# Side-chain replacements in a minibinder against an Ada metal-binding domain protein

The target was an Ada DNA repair metal-binding domain-containing protein, or possibly one domain of it. Its binding site was a mostly helical surface, with nonpolar side chains bordered by charged ones.

Target sequence: MLSKTYTLRDARNKPYESSTPGVLGGHRKTKIYGRLDCRGAAQAIARGGYVASRVFFADEPTAIAAGYRPCAVCMPEGYAAWKAVATRRSGRGTPSE

Starting binder, 93 residues: PSERERRRLARRVMRKLRRYMRIITEFLNMLKAINRPKYNIDVPVLEFILLLMKGKLAKLEQGASYAQIQEIEAKIDSWFKYFLRLENRVLNQ

Structure prediction before any mutation:
């Protein structure tokens, strides 16, 4: 019998094969990740075209490391944390070295 | 589950969460002190994890249902497992 494998993205945004399905979905072009049941993602899939850019992650830290940001609608706590870190790193008055 | 059982679980999960945050914070401070470009991705990921953990700690302190406490424990354990993999990779370089 063939084993089911799932293509996920690692922390360097590279594909790998896993025996465990991803728990988060993402979009390669927008670099946004979210819940698998996110309503916006479901609507985009139904319209077509979205599926070619759809990727999957094992957890939030992996998605963040891969360069994705949380969906502000379905993952508001993650989005707030991401924005706080992003604001800190791009802050005004960044030292000119 | 009774209110006593809920409070007992909440206290246990809060102790675990505070321990995780302390461990990750100490490691994060070490990476920042080293200040090498190869850790430029690791630092913001750990900062992100700590902010998520801080949010969960606040929820536990304000009060959460038994089911919410169980969900929080599963999430923080998963995030800590990610941290352990990151720590192992860094320390074995």
């Amino acid at each position: 019998m063939l084993s089911k494998t799932y293509t996920l993205r690692d922390a360097r945004n590279k594909p790998y094969e896993s025996s465990t399905p991803g728990v988060l979905g993402g979009h390669r072009k927008t670099k946004i990740y979210g819940r698998l049941d996110c309503r916006g993602a479901a609507q985009a899939i139904a319209r077509g075209g979205y599926v070619a850019s759809r990727v999957f992650f094992a957890d939030e830290p992996t998605a963040i490391a891969a360069g994705y940001r949380p969906c502000a609608v379905c993952m508001p706590e993650g989005y707030a944390a991401w924005k706080a870190v992003a604001t800190r790193r791009s802050g005004r008055g960044t030292p000119s070295e | 589950p009774s209110e006593r059982e809920r409070r007992r679980l909440a206290r246990r999960v809060m102790r675990k969460l505070r321990r995780y945050m302390r461990i990750i914070t100490e490691f994060l401070n070490m990476l920042k002190a080293i200040n090498r470009p190869k850790y430029n991705i690791d630092v913001p990921v750990l900062e992100f994890i700590l902010l998520l953990m801080k949010g969960k700690l606040a929820k536990l302190e304000q009060g959460a249902s038994y089911a919410q406490i169980q969900e929080i424990e599963a999430k923080i354990d998963s995030w800590f497992k990610y941290f352990l993999r990151l720590e192992n990779r860094v320390l074995n370089q």

All structures and binding outcomes described here were predicted by computation, and none came from an assay.

In the starting design, the binder's second helix lay across target Pro61, Ile64, Ala65, Ala81 and Val85. Its third helix met target Asp59, Pro61 and Thr62. Each variant was made from the running best and compared with it.

## Asn40 to Glu and Leu51 to Ile

These second-helix replacements increased predicted affinity, and both were carried forward. Binder Glu40, like the asparagine before it, only grazed target Arg89, while Ile51 took over leucine's contact with target Ala81. Binder Ile41 lost its packing against target Ala65. An acid near an arginine may have been favorable, but the contacts did not explain the gain.

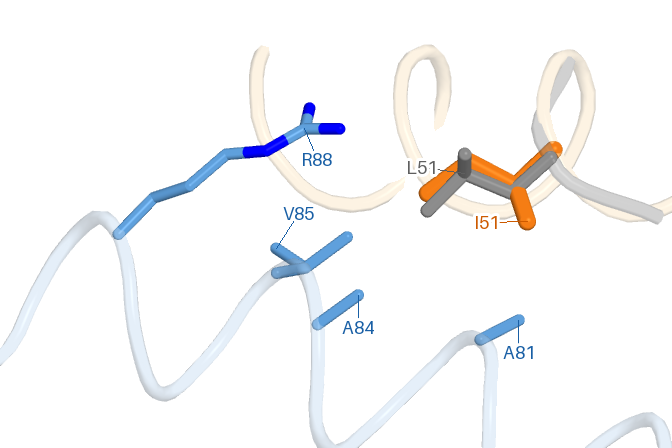
Leu51 to Ile beside target Ala81, Val85 and Arg88, with the old side chain gray, the new one orange and target residues blue. In every panel, a dashed line is a polar contact in that particular model; a bond that most other predictions lack is treated as absent in the text.

## Pro44 to Ser, Phe48 to Asn and Tyr82 to Asp

The variant was a far poorer predicted binder, and the model could not place it reliably. In the running best, binder Pro44 had touched target Arg89, and binder Tyr82 had covered target Pro61 and Thr62. Binder Phe48 had nestled among target Glu60, Ile64, Gly78, Ala81 and Trp82. Exchanging both rings for small polar groups probably removed much of the buried nonpolar surface.

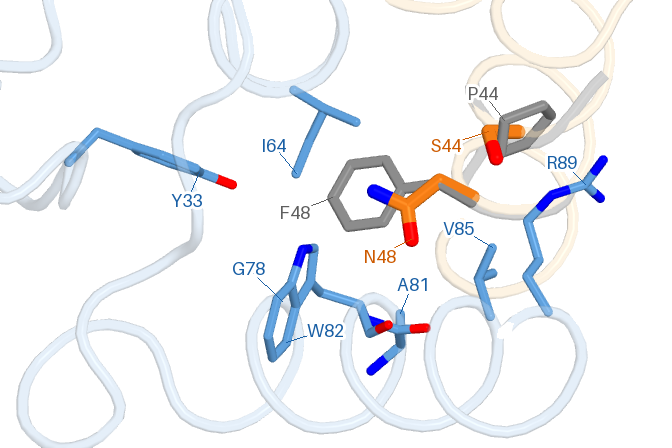
Phe48 to Asn and Pro44 to Ser, overlaid on the earlier pose, with target Ile64, Trp82 and Arg89.

## Pro44 to Asp and Leu52 to Ala

This variant scored above the running best and replaced it. Where proline had simply rested against target Arg89, binder Asp44 formed salt bridges with target Arg89 and Arg92 and touched target Val85. The shorter binder Ala52 scarcely reached target Ala81, which leucine had contacted. Along the same helix, binder Ile41, Val45 and Glu47 gained packing against target Ala65, Ile64 and Val85, respectively. The charge pairing plausibly outweighed the lost bulk, although neither replacement was tested alone.

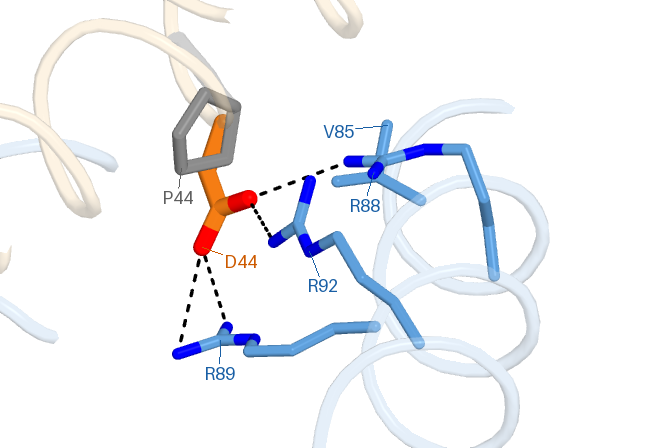
Pro44 to Asp with target Val85, Arg89 and Arg92.

## Glu47 to Met and Tyr82 to Arg

Predicted affinity decreased sharply, and no dependable binding arrangement emerged. Binder Glu47 had lain against target Val85, and the third-helix Tyr82 against target Pro61 and Thr62. A flexible, charged arginine was probably a poor substitute for a flat ring on proline, though the methionine may have contributed.

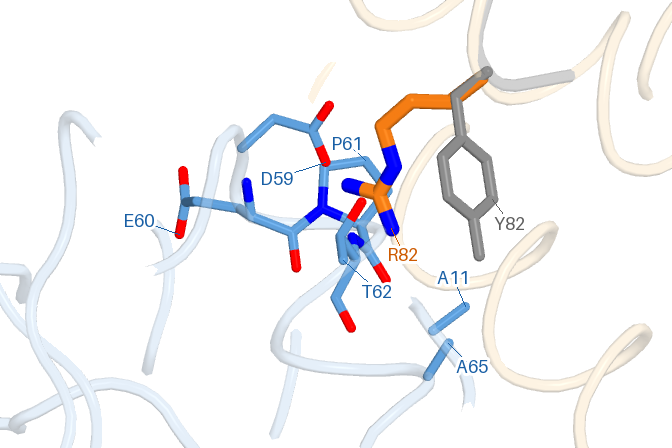
Tyr82 to Arg, overlaid on the earlier pose, with target Asp59, Pro61 and Thr62.

## Val45 to Arg and Phe48 to Met

By the model, this variant was much less likely to bind, and its position was uncertain. Binder Val45 had fitted against target Pro61, Ile64 and Ala65, a nonpolar patch seemingly ill suited to a long, charged side chain. One helical turn away, methionine kept the hydrophobic character of binder Phe48 but lacked its rigid face.

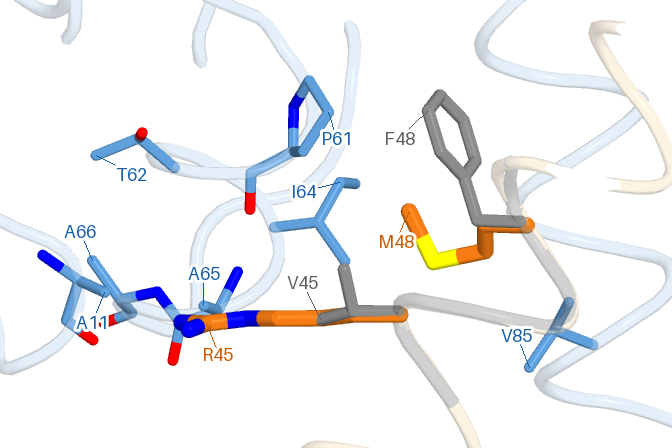
Val45 to Arg and Phe48 to Met, overlaid on the earlier pose, with target Pro61, Ile64 and Ala65.

## Ser78 to Tyr and Trp79 to Leu

This third-helix pair scored below the running best. Binder Ser78 had only brushed target Asp59, whereas Tyr78 packed against it and made a hydrogen bond. Binder Tyr82 also gained contact with that aspartate. Binder Leu79 still met target Pro61, as tryptophan had. Added contacts therefore did not ensure a better prediction, perhaps because leucine covered the proline less fully.

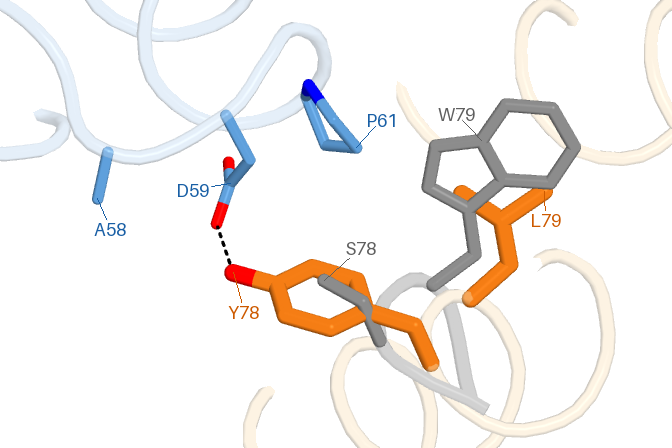
Ser78 to Tyr and Trp79 to Leu with target Ala58, Asp59 and Pro61.

## Trp79 to Phe and Tyr82 to Val

A large decrease in predicted affinity followed, with no trustworthy model of the complex. Binder Trp79 and Tyr82 had both leaned on target Pro61. Aromatic faces pack well against proline, so shrinking one ring system and removing the other may have left the third helix without enough support.

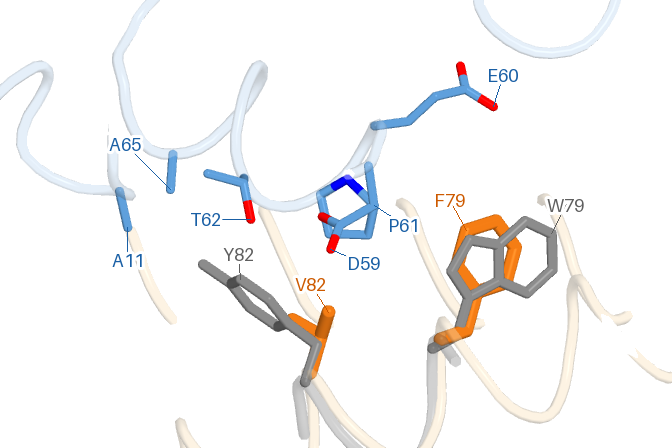
Trp79 to Phe and Tyr82 to Val with target Asp59, Pro61 and Thr62.

## Lys56 to Ala and Tyr82 to Trp

The result was a poorer predicted binder. On the second helix, binder Ala56 made no lasting target contact, giving up lysine's salt bridge to target Glu77. The new tryptophan stayed on target Pro61 but hydrogen-bonded to target Thr62 instead of packing against it. Either the lost charge pair or the bulkier ring could have been responsible.

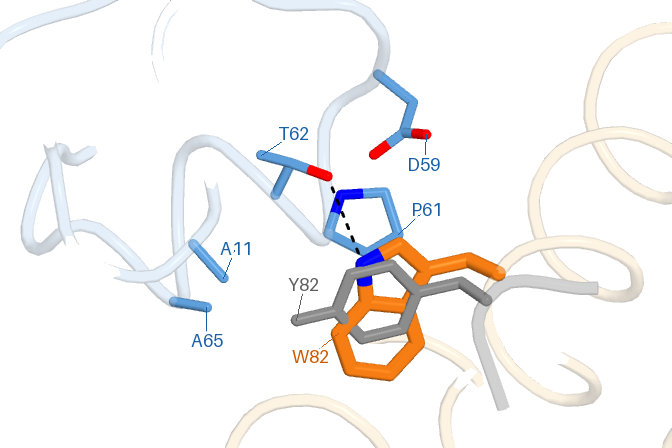
Binder Tyr82 to Trp with target Asp59, Pro61 and Thr62.

## Val45 to Pro, Phe48 to Glu and Ser78 to Thr

This variant scored far below the running best and could not be positioned with confidence. Proline may have distorted the second helix where binder Val45 had met the target. Glutamate brought a charge to the largely nonpolar pocket that binder Phe48 had filled, where burial would probably be costly. Binder Ser78 had little contact to lose.

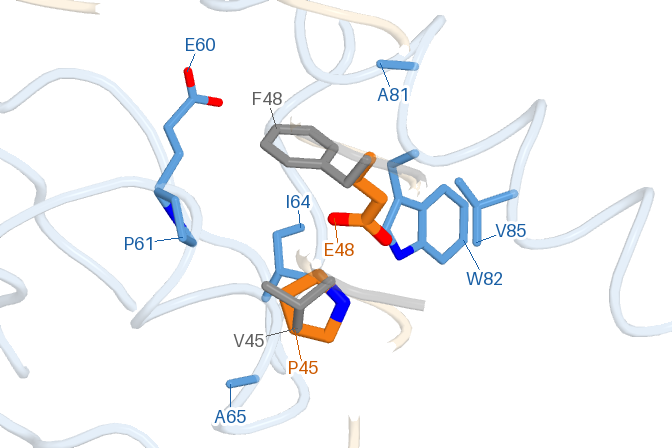
Val45 to Pro and Phe48 to Glu, overlaid on the earlier pose, with target Pro61, Ile64 and Trp82.

## Phe48 to Leu and Ile49 to Thr

Binding became much less likely, by the model, which gave no reliable placement. Leucine offered the pocket less surface than binder Phe48, and threonine introduced a hydroxyl where binder Ile49 had touched target Pro61. Both could have weakened the second helix's hydrophobic packing, and their effects could not be separated.

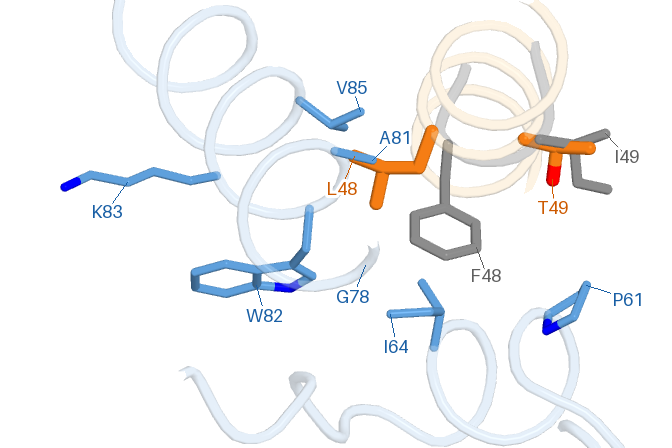
Phe48 to Leu and Ile49 to Thr, overlaid on the earlier pose, with target Pro61, Ile64 and Trp82.

## Ala52 to Leu and Tyr82 to Phe

Predicted affinity increased, and this variant became the running best. The restored binder Leu52 packed against target Ala81, which alanine had hardly reached. Binder Phe82 kept tyrosine's contacts with target Pro61 and Thr62, suggesting that the hydroxyl was dispensable. Binder Glu47 lost its contact with target Val85. Fuller nonpolar packing may explain the gain, which would imply that the earlier variant with Ala52 had improved despite that replacement.

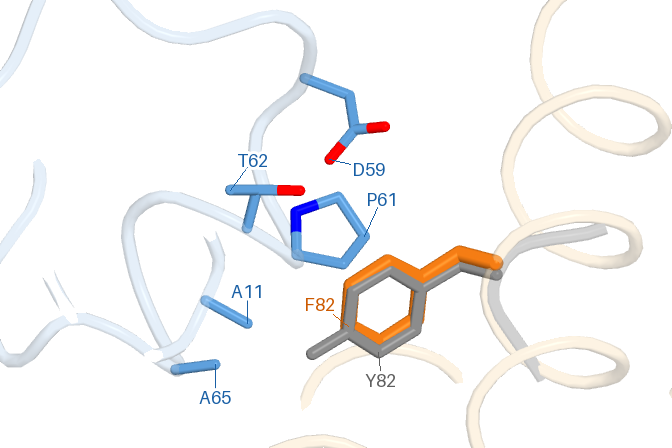
Tyr82 to Phe with target Pro61, Thr62 and Ala65.

## Lys38 to Arg and Lys59 to Gln

The variant scored about level with the running best and was not kept. Both positions lay on the binder's second helix, and neither made steady contact with the target before or after replacement, consistent with the neutral result.

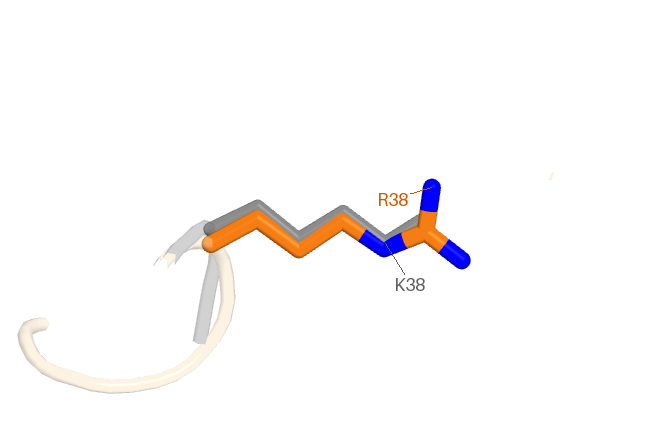
Lys38 to Arg, with no target residue near enough to draw.

## Ile23 to Leu and Lys59 to Gln

Predicted affinity was essentially unchanged, so the running best stood. Binder position 23, on the first helix, traded one hydrophobic isomer for another, and binder position 59 lost its charge. Neither the old nor the new side chains engaged the target.

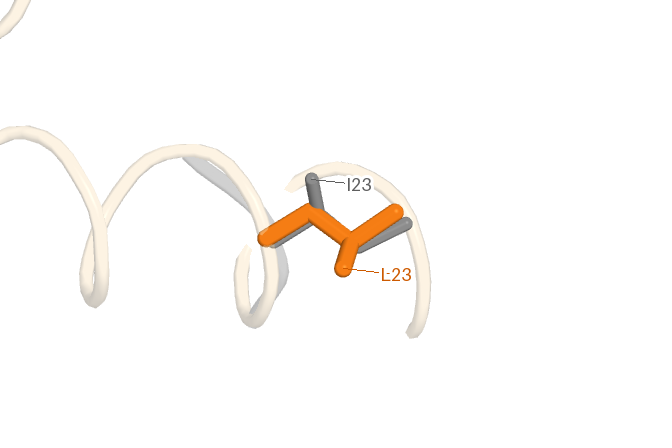
Ile23 to Leu, with no target residue close by.

## Ala10 to Leu, Asp77 to Asn and Glu87 to Arg

This combination was a better predicted binder and was carried forward whole. Binder position 10, on the first helix, and positions 77 and 87, on the third, had no persistent target contact in either design, so contacts did not explain the gain. Altered packing within the binder, or a more positive charge facing the site's acidic residues, remained untested possibilities.

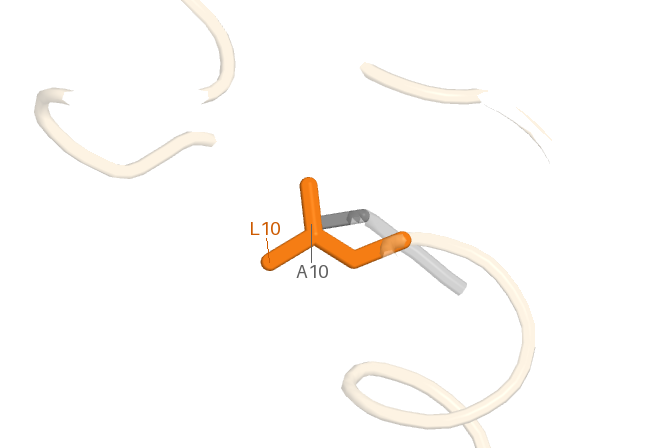
Ala10 to Leu, with no target residue in drawing range.

## Phe48 to Met and Phe82 to Arg

Predicted affinity fell steeply. Binder Met48 kept contact with target Ile64, Ala81 and Trp82 and reached target Val85, but lost target Glu60 and Gly78. Binder Arg82 left target Pro61 and Thr62 to form a salt bridge with target Glu60, and binder Trp79 also came off the proline. The new charge pair apparently could not make up for the lost aromatic packing.

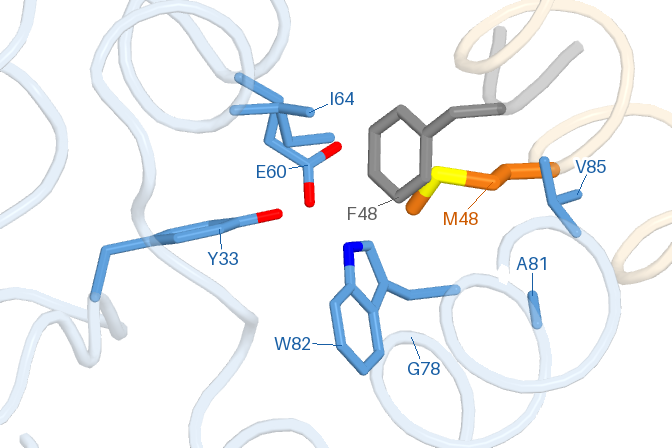
Phe48 to Met with target Glu60, Ile64, Gly78, Ala81 and Trp82.

## Ile51 to Leu, Leu52 to Val and Phe82 to Ile

The variant was a much poorer predicted binder, and its placement was unresolved. Binder Ile51 and Leu52 had both touched target Ala81, while binder Phe82 had covered target Pro61 and Thr62. All the new side chains were hydrophobic, which suggested that size and shape mattered as well as nonpolar character.

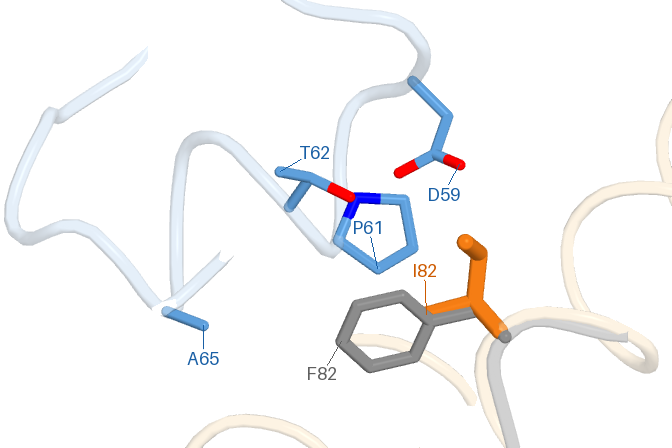
Phe82 to Ile, overlaid on the earlier pose, with target Pro61 and Thr62.

## Val45 to Thr and Phe82 to Ile

The model judged this variant far less likely to bind and found no convincing arrangement for it. Threonine resembled binder Val45 in shape but brought a hydroxyl to the position facing target Pro61, Ile64 and Ala65. That polarity, the missing ring at binder position 82, or both may have caused the decline.

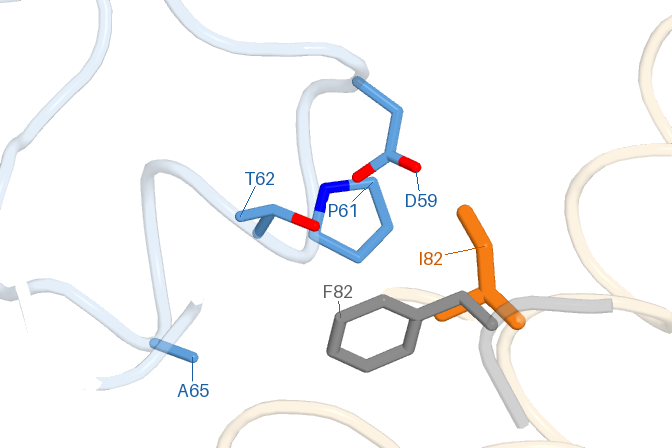
Phe82 to Ile with target Pro61, Thr62 and Ala65.

## Glu40 to Lys and Phe82 to Ile

This pair scored far below the running best. Binder Lys40 only skimmed target Arg89, as glutamate had, but now shared its positive charge. Binder Ile82 kept target Pro61 while trading target Thr62 for Asp59. Binder Val45 lost contact with that proline and binder Phe48 gained it, suggesting a shifted interface. Repulsion may have contributed, but every variant with binder Ile82 fared badly, which pointed toward the missing ring.

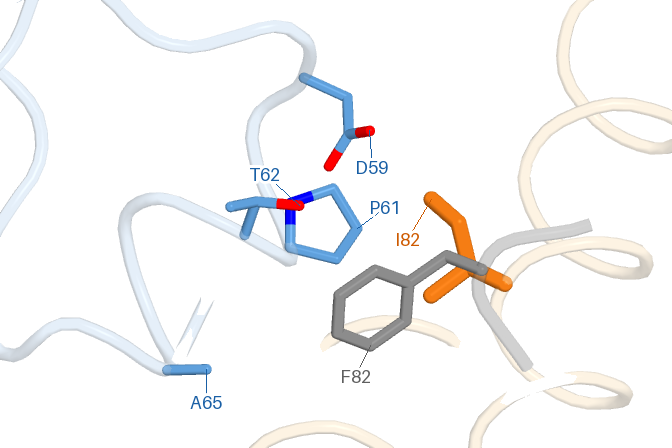
Phe82 to Ile with target Asp59, Pro61 and Thr62.

## The final design and what the predictions favored

The best design overall was the variant that introduced Ala10 to Leu, Asp77 to Asn and Glu87 to Arg. It also carried Asn40 to Glu, Pro44 to Asp, Leu51 to Ile and Tyr82 to Phe, with Leu52 restored. It was a far better predicted binder than the start, and its interface was modelled with confidence.

Final sequence: PSERERRRLLRRVMRKLRRYMRIITEFLNMLKAINRPKYEIDVDVLEFILILMKGKLAKLEQGASYAQIQEIEAKINSWFKFFLRLRNRVLNQ

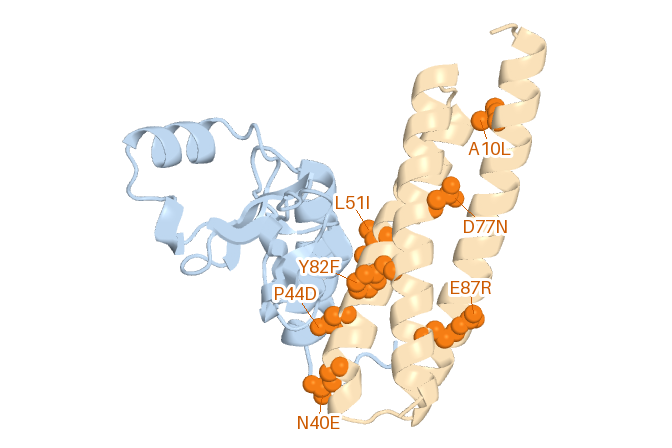
The final complex, with the target pale blue, the binder pale orange and side chains that differ from the start as orange spheres.

Because replacements always came in groups, the preferences at single positions were inferences. The predictions favored a nonpolar core, with binder Phe48 in the pocket around target Ile64, Ala81 and Trp82. Binder Val45, Ile49, Trp79 and Phe82 surrounded target Pro61, with a six-membered aromatic ring preferred at binder position 82. Aliphatic side chains extended this core, binder Ile41 on target Ala65 and binder Ile51 and Leu52 on target Ala81.

At the rim, the predictions favored complementary charges: binder Asp44 with target Arg89, binder Lys56 with target Glu77, and binder Arg85, which was never varied, with target Asp59. They argued against replacing binder Phe48, shrinking Trp79, putting a polar residue or proline at position 45, or removing the ring at position 82, even when the substitute was hydrophobic or offered a new salt bridge.